# Editing a nanobody against an archaeal VapC toxin

The target is an archaeal VapC family toxin from a type II toxin-antitoxin system, and the binder is a nanobody. All structures and binding effects here come from computational prediction, not measurement.

Target sequence: MPYVYDTYAVLEYLSGNRRYARYFEEDYGFLTVLNLMEVYYAVLTRFGEEAAEEAYSAAATFLLEFGEEDVKEAMKLRFKLRRRGLNISYADALGYHLSLKLKVKFLTGDIVFKGLENVKFVR

Starting nanobody: EVQLVESGGGVVQPGGSLRLSCAASGFSLRLSLLYWYRQAAGIERELIASIRVSGRIKYVDSVKGRFTISRDNSENTMYLQMNSLRAEDTGLYYCARGYVLDLDGNEDNVYWGQGTLVTVSS

Predicted complex (target, then binder):
């Protein structure tokens, strides 16, 4: 079964956290260019450019493209969740929106998503 | 289950060639750091070649120009083409897999095959 990955799940898998292994090795999934930005920056600042290039190359294999309507729907979803006191990043809003649209689960370790529909929570 | 199975070892004369294969199952080679190591009798295991997710390749000086690492992501198999073999290339050859960001070298996260024996003798 495919998933939409949050950035943290990708980084944890690439760091060898076996809690995340099956979602990348037995299953597969998708992420967006916003996740690629976050992966590259997080790795660049911690481990330098060479490591960032490797992490980006790995994460890019999951890239899913999206359109203007996805952008607008993701931001409306973020607005709705914010009114409920649930503050999520732009990348997570887009990923969660795409997970709902594609009817696949959003893989995340962020407690904000615990209890929301269509989520695979792993922490 | 993660498995790495080496094959292609054998006995060859100096100057000969061998092609080693490393078949992977239970994970994707395209998402992994991939290595070839060798171990001669009485010596610690030596890293000899690596290929990164980006495709960037490194060799130790002793094999550079003679050995070629490659991978076929569609077959989930990595290869080591060994040319101009020398007696000192004799040893047990292992393929290994690591995670991209496990830079502290957690040995529990490095997966090893069982090895394939290469003997270079006249």
């Amino acid at each position: 079964m495919p998933y939409v990955y949050d950035t943290y799940a990708v980084l944890e898998y690439l760091s060898g956290n076996r809690r995340y292994a099956r979602y990348f090795e037995e299953d597969y999934g998708f992420l967006t260019v916003l996740n690629l930005m976050e992966v590259y920056y997080a790795v660049l600042t911690r481990f330098g450019e060479e490591a960032a290039e490797e992490a980006y190359s790995a994460a890019a294999t999951f890239l899913l493209e999206f359109g203007e309507e996805d952008v607008k729907e993701a931001m409306k979803l973020r607005f709705k969740l914010r009114r409920r006191g649930l503050n999520i990043s732009y990348a997570d809003a887009l990923g969660y929106h795409l997970s709902l649209k594609l009817k696949v689960k959003f893989l995340t370790g962020d407690i904000v998503f615990k209890g929301l529909e269509n989520v695979k929570f792993v922490r | 289950e993660v498995q790495l199975v080496e094959s292609g070892g054998g006995v060859v004369q100096p100057g000969g060639s061998l092609r080693l294969s490393c078949a992977a199952s239970g994970f994707s080679l395209r998402l992994s750091l991939l290595y070839w190591y060798r171990q001669a009798a009485g010596i610690e295991r030596e890293l000899i070649a690596s290929i990164r997710v980006s495709g960037r390749i490194k060799y130790v000086d002793s094999v550079k120009g003679r050995f070629t690492i490659s991978r076929d992501n569609s077959e989930n198999t990595m290869y080591l083409q060994m040319n101009s073999l020398r007696a000192e290339d004799t040893g047990l050859y292992y393929c290994a897999r690591g995670y991209v960001l496990d830079l502290d070298g957690n040995e529990d996260n490095v997966y090893w095959g069982q090895g394939t024996l290469v003997t270079v003798s006249s």

Numbering runs sequentially along each chain, without an antibody scheme.

All three binding loops rest on a mostly helical surface. CDR1 touches target E25, A58, T61 and F62. CDR2 forms salt bridges with target E50 and hydrogen bonds with E54. CDR3 reaches from target E25 across Y13 and L14 to F47.

Each variant is compared with the template, the best design so far.

## V53D and D102L

Binder V53 lies against target S57 and A58, its backbone hydrogen bonding to E54, while binder D102 grazes target L14 and S15. The variant is predicted to bind far worse, with no reliable placement. An aspartate beside acidic target E54 may be repelled, though either edit could be responsible.

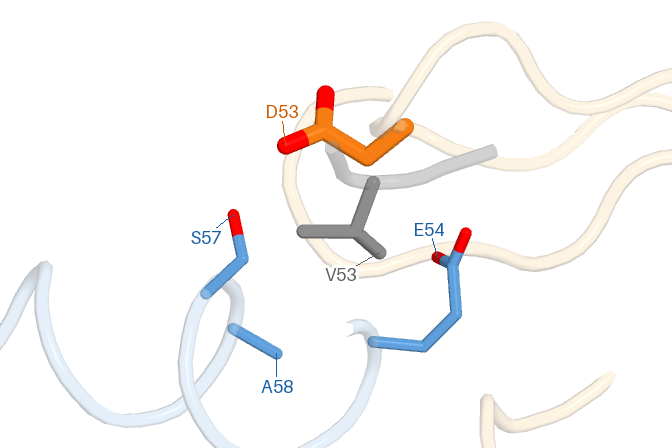
V53D beside target E54, S57 and A58, with the old side chain gray, the new one orange and target residues blue. The close-ups each come from a single predicted structure, whose polar contacts are dashed; the text follows the consensus of the predictions, so the two can differ.

## S54F and R97S

Binder S54 hydrogen bonds to target E54 through both backbone and side chain. Binder R97 makes a hydrogen bond to target Y13 and a salt bridge to E25. These edits are predicted to weaken binding greatly, and no dependable pose emerges. Each removes a polar partner of a target glutamate, a plausible cost.

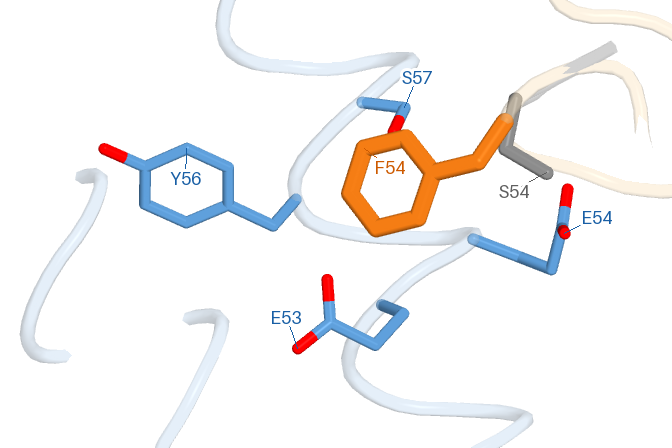
S54F, laid onto the template's pose, near target E53, E54 and S57.

## L31I and R52S

Binder L31 contacts target A58 and F62, while binder R52 pairs with target E50 and leans on E54. This variant is predicted to bind better and becomes the template.

I31 now meets target Y13, A58 and T61, and S52 trades the salt bridge for a hydrogen bond to target E54. Elsewhere, binder Y111 gains a hydrogen bond to target R18. A short hydroxyl side chain may suit position 52 better than arginine, but the edits share the credit.

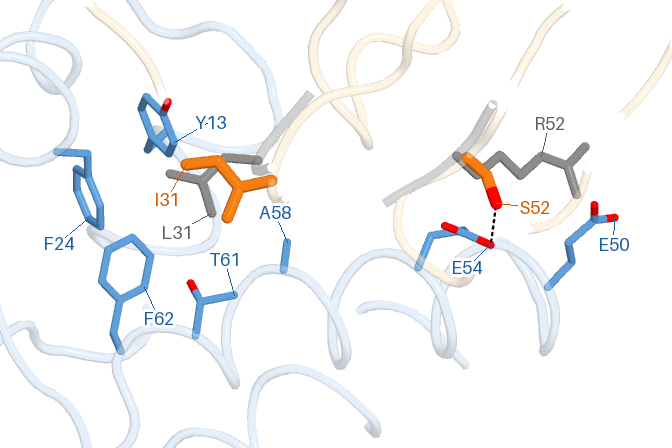
L31I and R52S among target Y13, E50, E54, A58, T61 and F62.

## S54T and Y99D

Binder S54 bonds to target E54. Binder Y99 rests on target Y13 and G16 and hydrogen bonds to E25. The pair is predicted to be severely damaging, leaving the binding mode uncertain. Aspartate probably sacrifices ring packing while bringing negative charge near target E25.

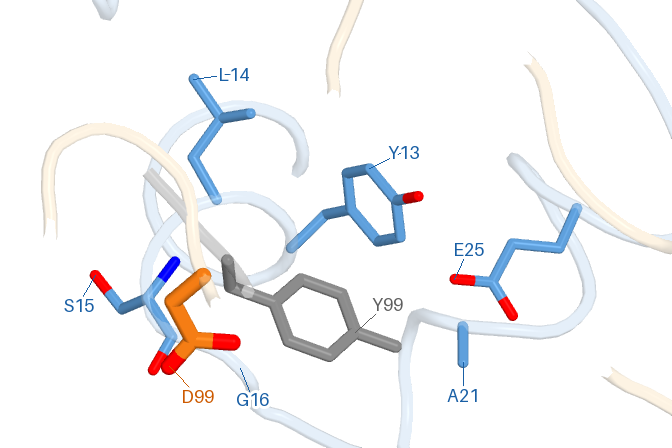
Y99D, overlaid on the template's pose, with target Y13, G16 and E25.

## S52R, R97H and D102S

In the template, S52 bonds to target E54, R97 holds target Y13 and E25, and D102 skims target L14 and S15. Together the edits are expected to reduce affinity.

S102 gains a hydrogen bond to the backbone of target S15, but R52 merely rests against target E54 and H97 hardly reaches target E25. The lost polar bonds seem to outweigh the new one.

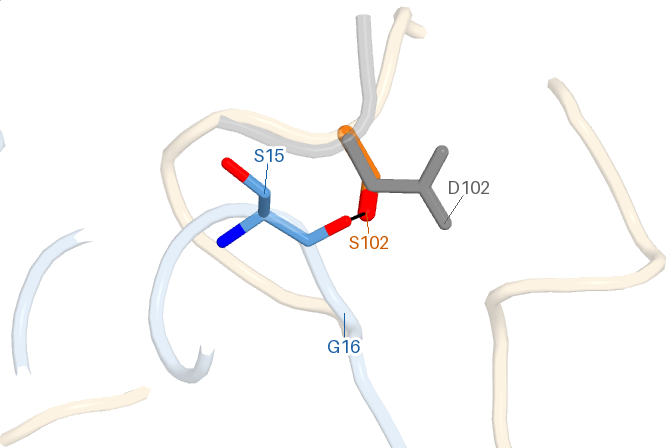
D102S next to target S15 and G16.

## R97E and Y111V

Binder R97 links to target Y13 and E25, and binder Y111 hydrogen bonds to target R18. Replacing them is predicted to impair binding.

Neither new residue keeps a stable contact, and binder N109 loses its hydrogen bonds to target G16 and R18. Giving up the positive charge opposite target E25 is a likely contributor.

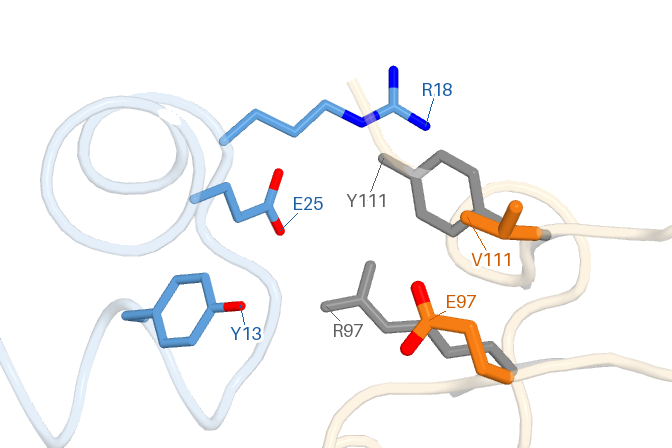
R97E and Y111V with target Y13, R18 and E25.

## Y99H and N109E

Binder Y99 contacts target Y13, G16 and E25, while binder N109 hydrogen bonds to target R18 and the G16 backbone. The variant is predicted to bind much worse and cannot be placed with confidence. Histidine may be too short to do tyrosine's job, although N109E could also matter.

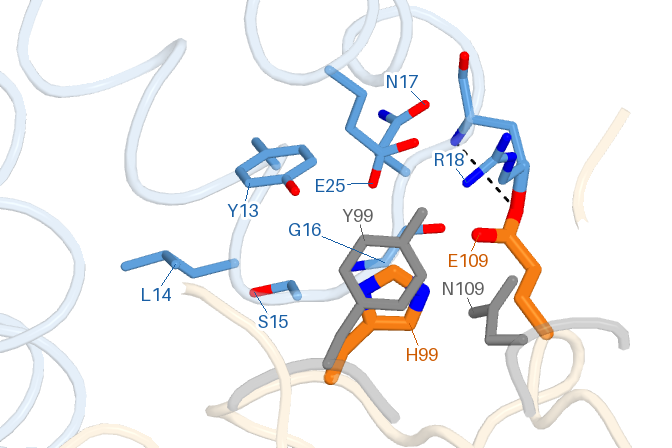
Y99H and N109E near target Y13, G16, R18 and E25.

## S54T and D102N

Binder S54 hydrogen bonds to target E54, and binder D102 lightly brushes target L14 and S15. The combination is predicted to strengthen binding, and both edits carry forward.

T54 keeps serine's bonds and adds packing against target E54, plausibly through its extra methyl group. N102 only grazes target L14, but shedding a negative charge may help against this acidic face. Binder N109 and Y111 lose their bonds to target R18, which suggests those are dispensable. The result also points to Y99D as the main liability in the earlier pairing with S54T.

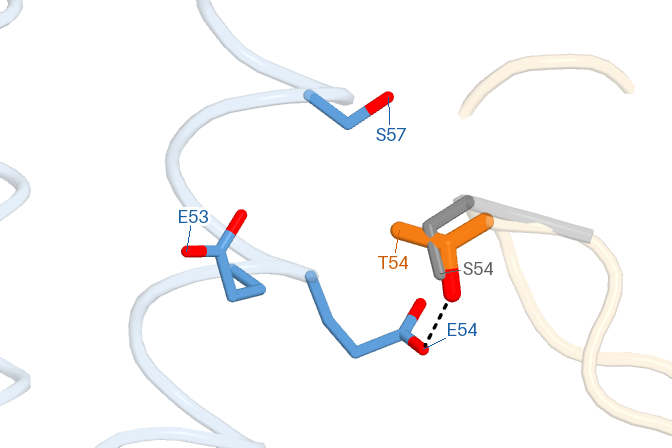
S54T beside target E53, E54 and S57.

## L29I, S52T and V110L

Binder S52 hydrogen bonds to target E54, whereas binder L29 and V110 have no lasting target contact. These edits are expected to enhance affinity, and all three join the template.

T52 retains the hydrogen bond and also presses against target E54, echoing T54. I29 and L110 still make no stable contact, though they might help by shaping their loops.

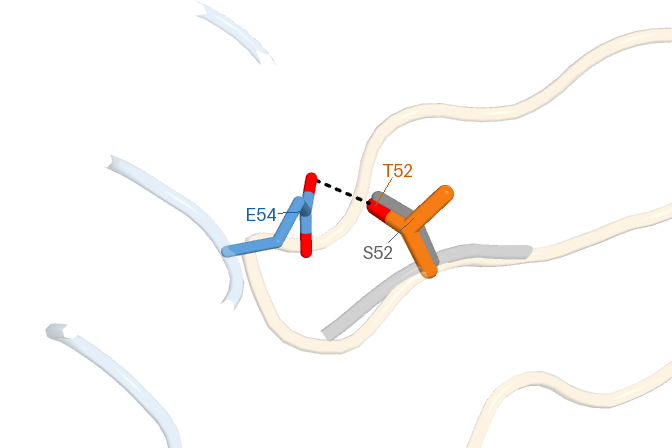
S52T with target E54.

## G26D and R30I

Binder G26 sits just within reach of target E25, and binder R30 lies against target T61. The variant is predicted to bind worse.

D26 and I30 keep the same contacts, so these do not explain the result. One possibility is that both edits make the binder more negative against an acidic surface.

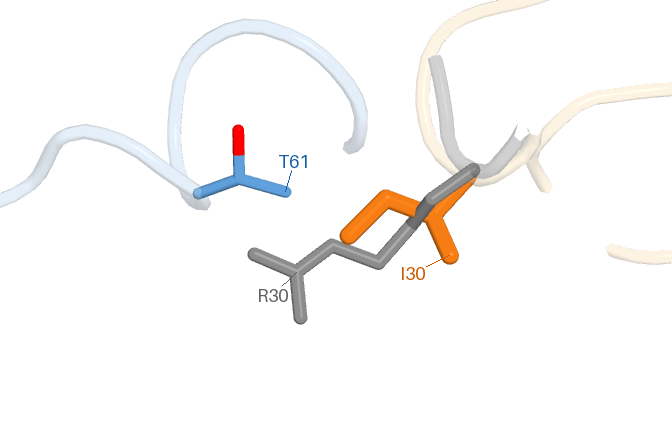
R30I with target T61.

## Y99M and V100W

Binder Y99 covers target Y13 and G16 and bonds to E25, while binder V100 nestles against target L14 and E54. Affinity is expected to fall sharply, and no trustworthy pose results. Methionine lacks tyrosine's ring and hydroxyl, and tryptophan may be too bulky for valine's space.

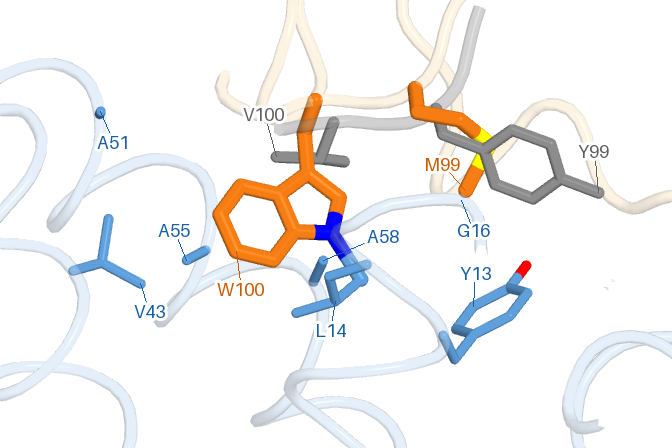
V100W and Y99M among target Y13, L14, G16, V43 and A55.

## V100Y and L101Y

Binder V100 touches target L14 and E54. Binder L101 contacts target L14, S15 and V43, with a backbone-to-backbone hydrogen bond to L14. The tyrosines are predicted to impair binding severely.

Y100 spreads across target L14, S15, V43, F47 and A55, while Y101 meets target F47 and bonds to the S15 backbone. But the pose shifts, losing the backbone bond to target L14, binder R97's salt bridge and binder Y99's packing on target Y13. The larger rings appear to win local contacts by displacing more valuable ones.

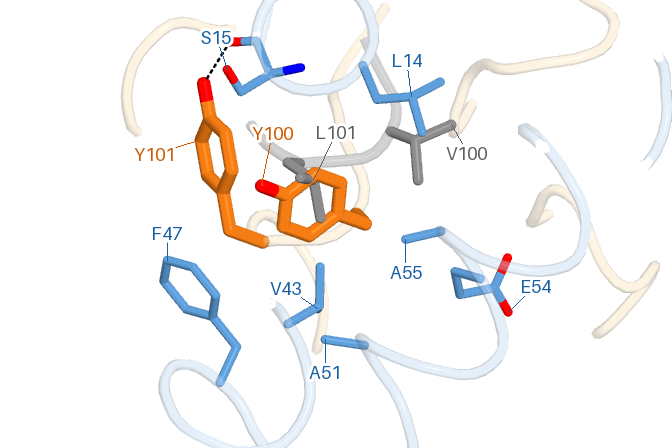
V100Y and L101Y with target L14, S15, V43, F47 and A55.

## R97P and Y99F

Binder R97 and Y99 both engage target Y13 and E25. This variant is predicted to bind far worse, with no convincing placement. Neither new side chain can hydrogen bond to target E25, and proline may also distort the loop, so the value of tyrosine's hydroxyl alone stays unresolved.

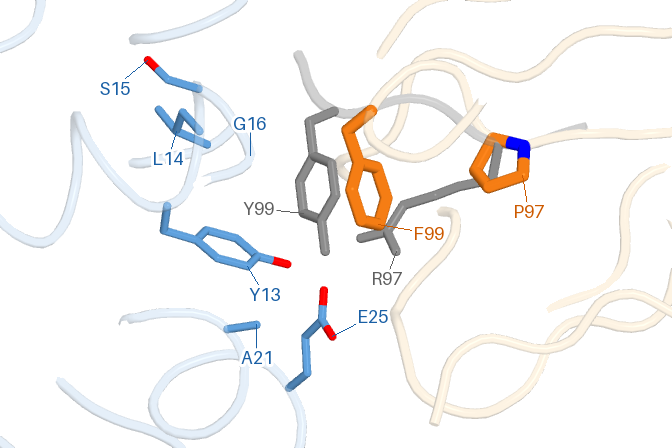
Y99F and R97P, laid onto the template's pose, near target Y13, G16 and E25.

## R97G and N102H

Binder R97 bonds to target Y13 and E25, while binder N102 has only a glancing contact with target L14. The edits are predicted to be highly damaging.

H102 settles against target S15, but G97 holds no contact and binder V100 slips off target L14. Losing arginine probably dominates, perhaps compounded by glycine's flexibility.

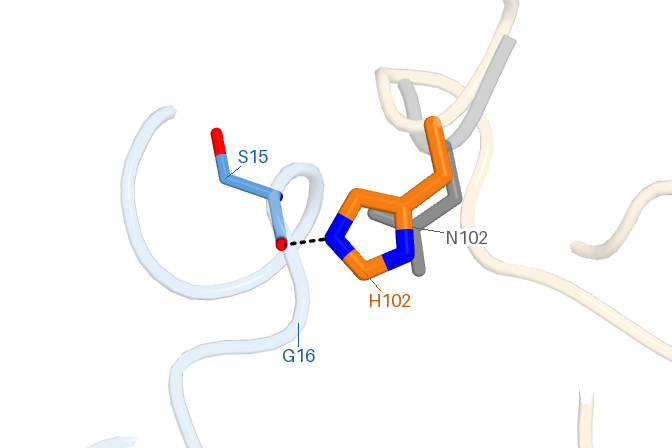
N102H beside target S15 and G16.

## G26V, V100K and Y111F

Binder V100 rests on target L14 and E54, while binder G26 and Y111 just brush target E25 and R18, respectively. Binding is predicted to weaken drastically, and the pose is uncertain. A long, charged lysine may fit poorly beside target L14, though the other edits cannot be cleared.

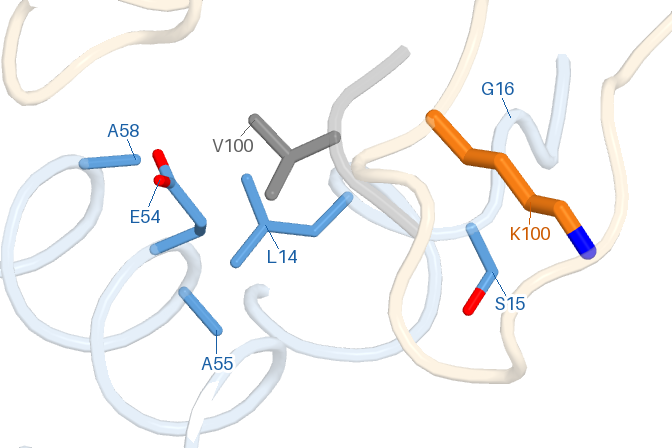
V100K, overlaid on the template's pose, with target L14, E54 and A55.

## The final design: L29I, L31I, R52T, S54T, D102N and V110L

The best design overall is the template completed by L29I, S52T and V110L. It is predicted to bind far better than the start, with a confidently modelled interface.

Final nanobody: EVQLVESGGGVVQPGGSLRLSCAASGFSIRISLLYWYRQAAGIERELIASITVTGRIKYVDSVKGRFTISRDNSENTMYLQMNSLRAEDTGLYYCARGYVLNLDGNEDNLYWGQGTLVTVSS

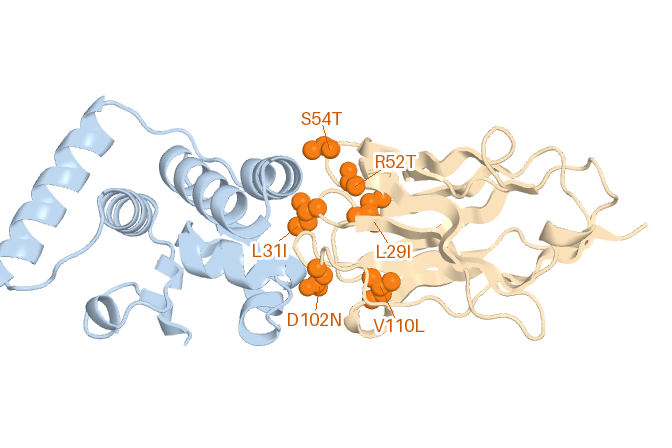
The whole final complex, with the target pale blue, the binder pale orange and side chains that differ from the start as orange spheres.

## What this target wants

Because every variant combines edits, preferences at single positions are inferences. In CDR3, the predictions favor arginine at 97 and tyrosine at 99, facing target Y13 and E25. They also favor aliphatic V100 and L101 against target L14, with binder L103 on target F47.

In CDR2, they favor threonines at 52 and 54, which both hydrogen bond to and pack against target E54. Nonpolar V53 sits between them, and binder R56 pairs with target E50. In CDR1, the preferred design keeps R30 and sets I31 against target Y13, A58, T61 and F62.

The predictions argue against replacing binder R97 or Y99, putting large rings or lysine at 100, and adding negative charge near the target's glutamates. Small edits that preserve hydrogen bonds while adding packing fare better than bulky ones that move the pose.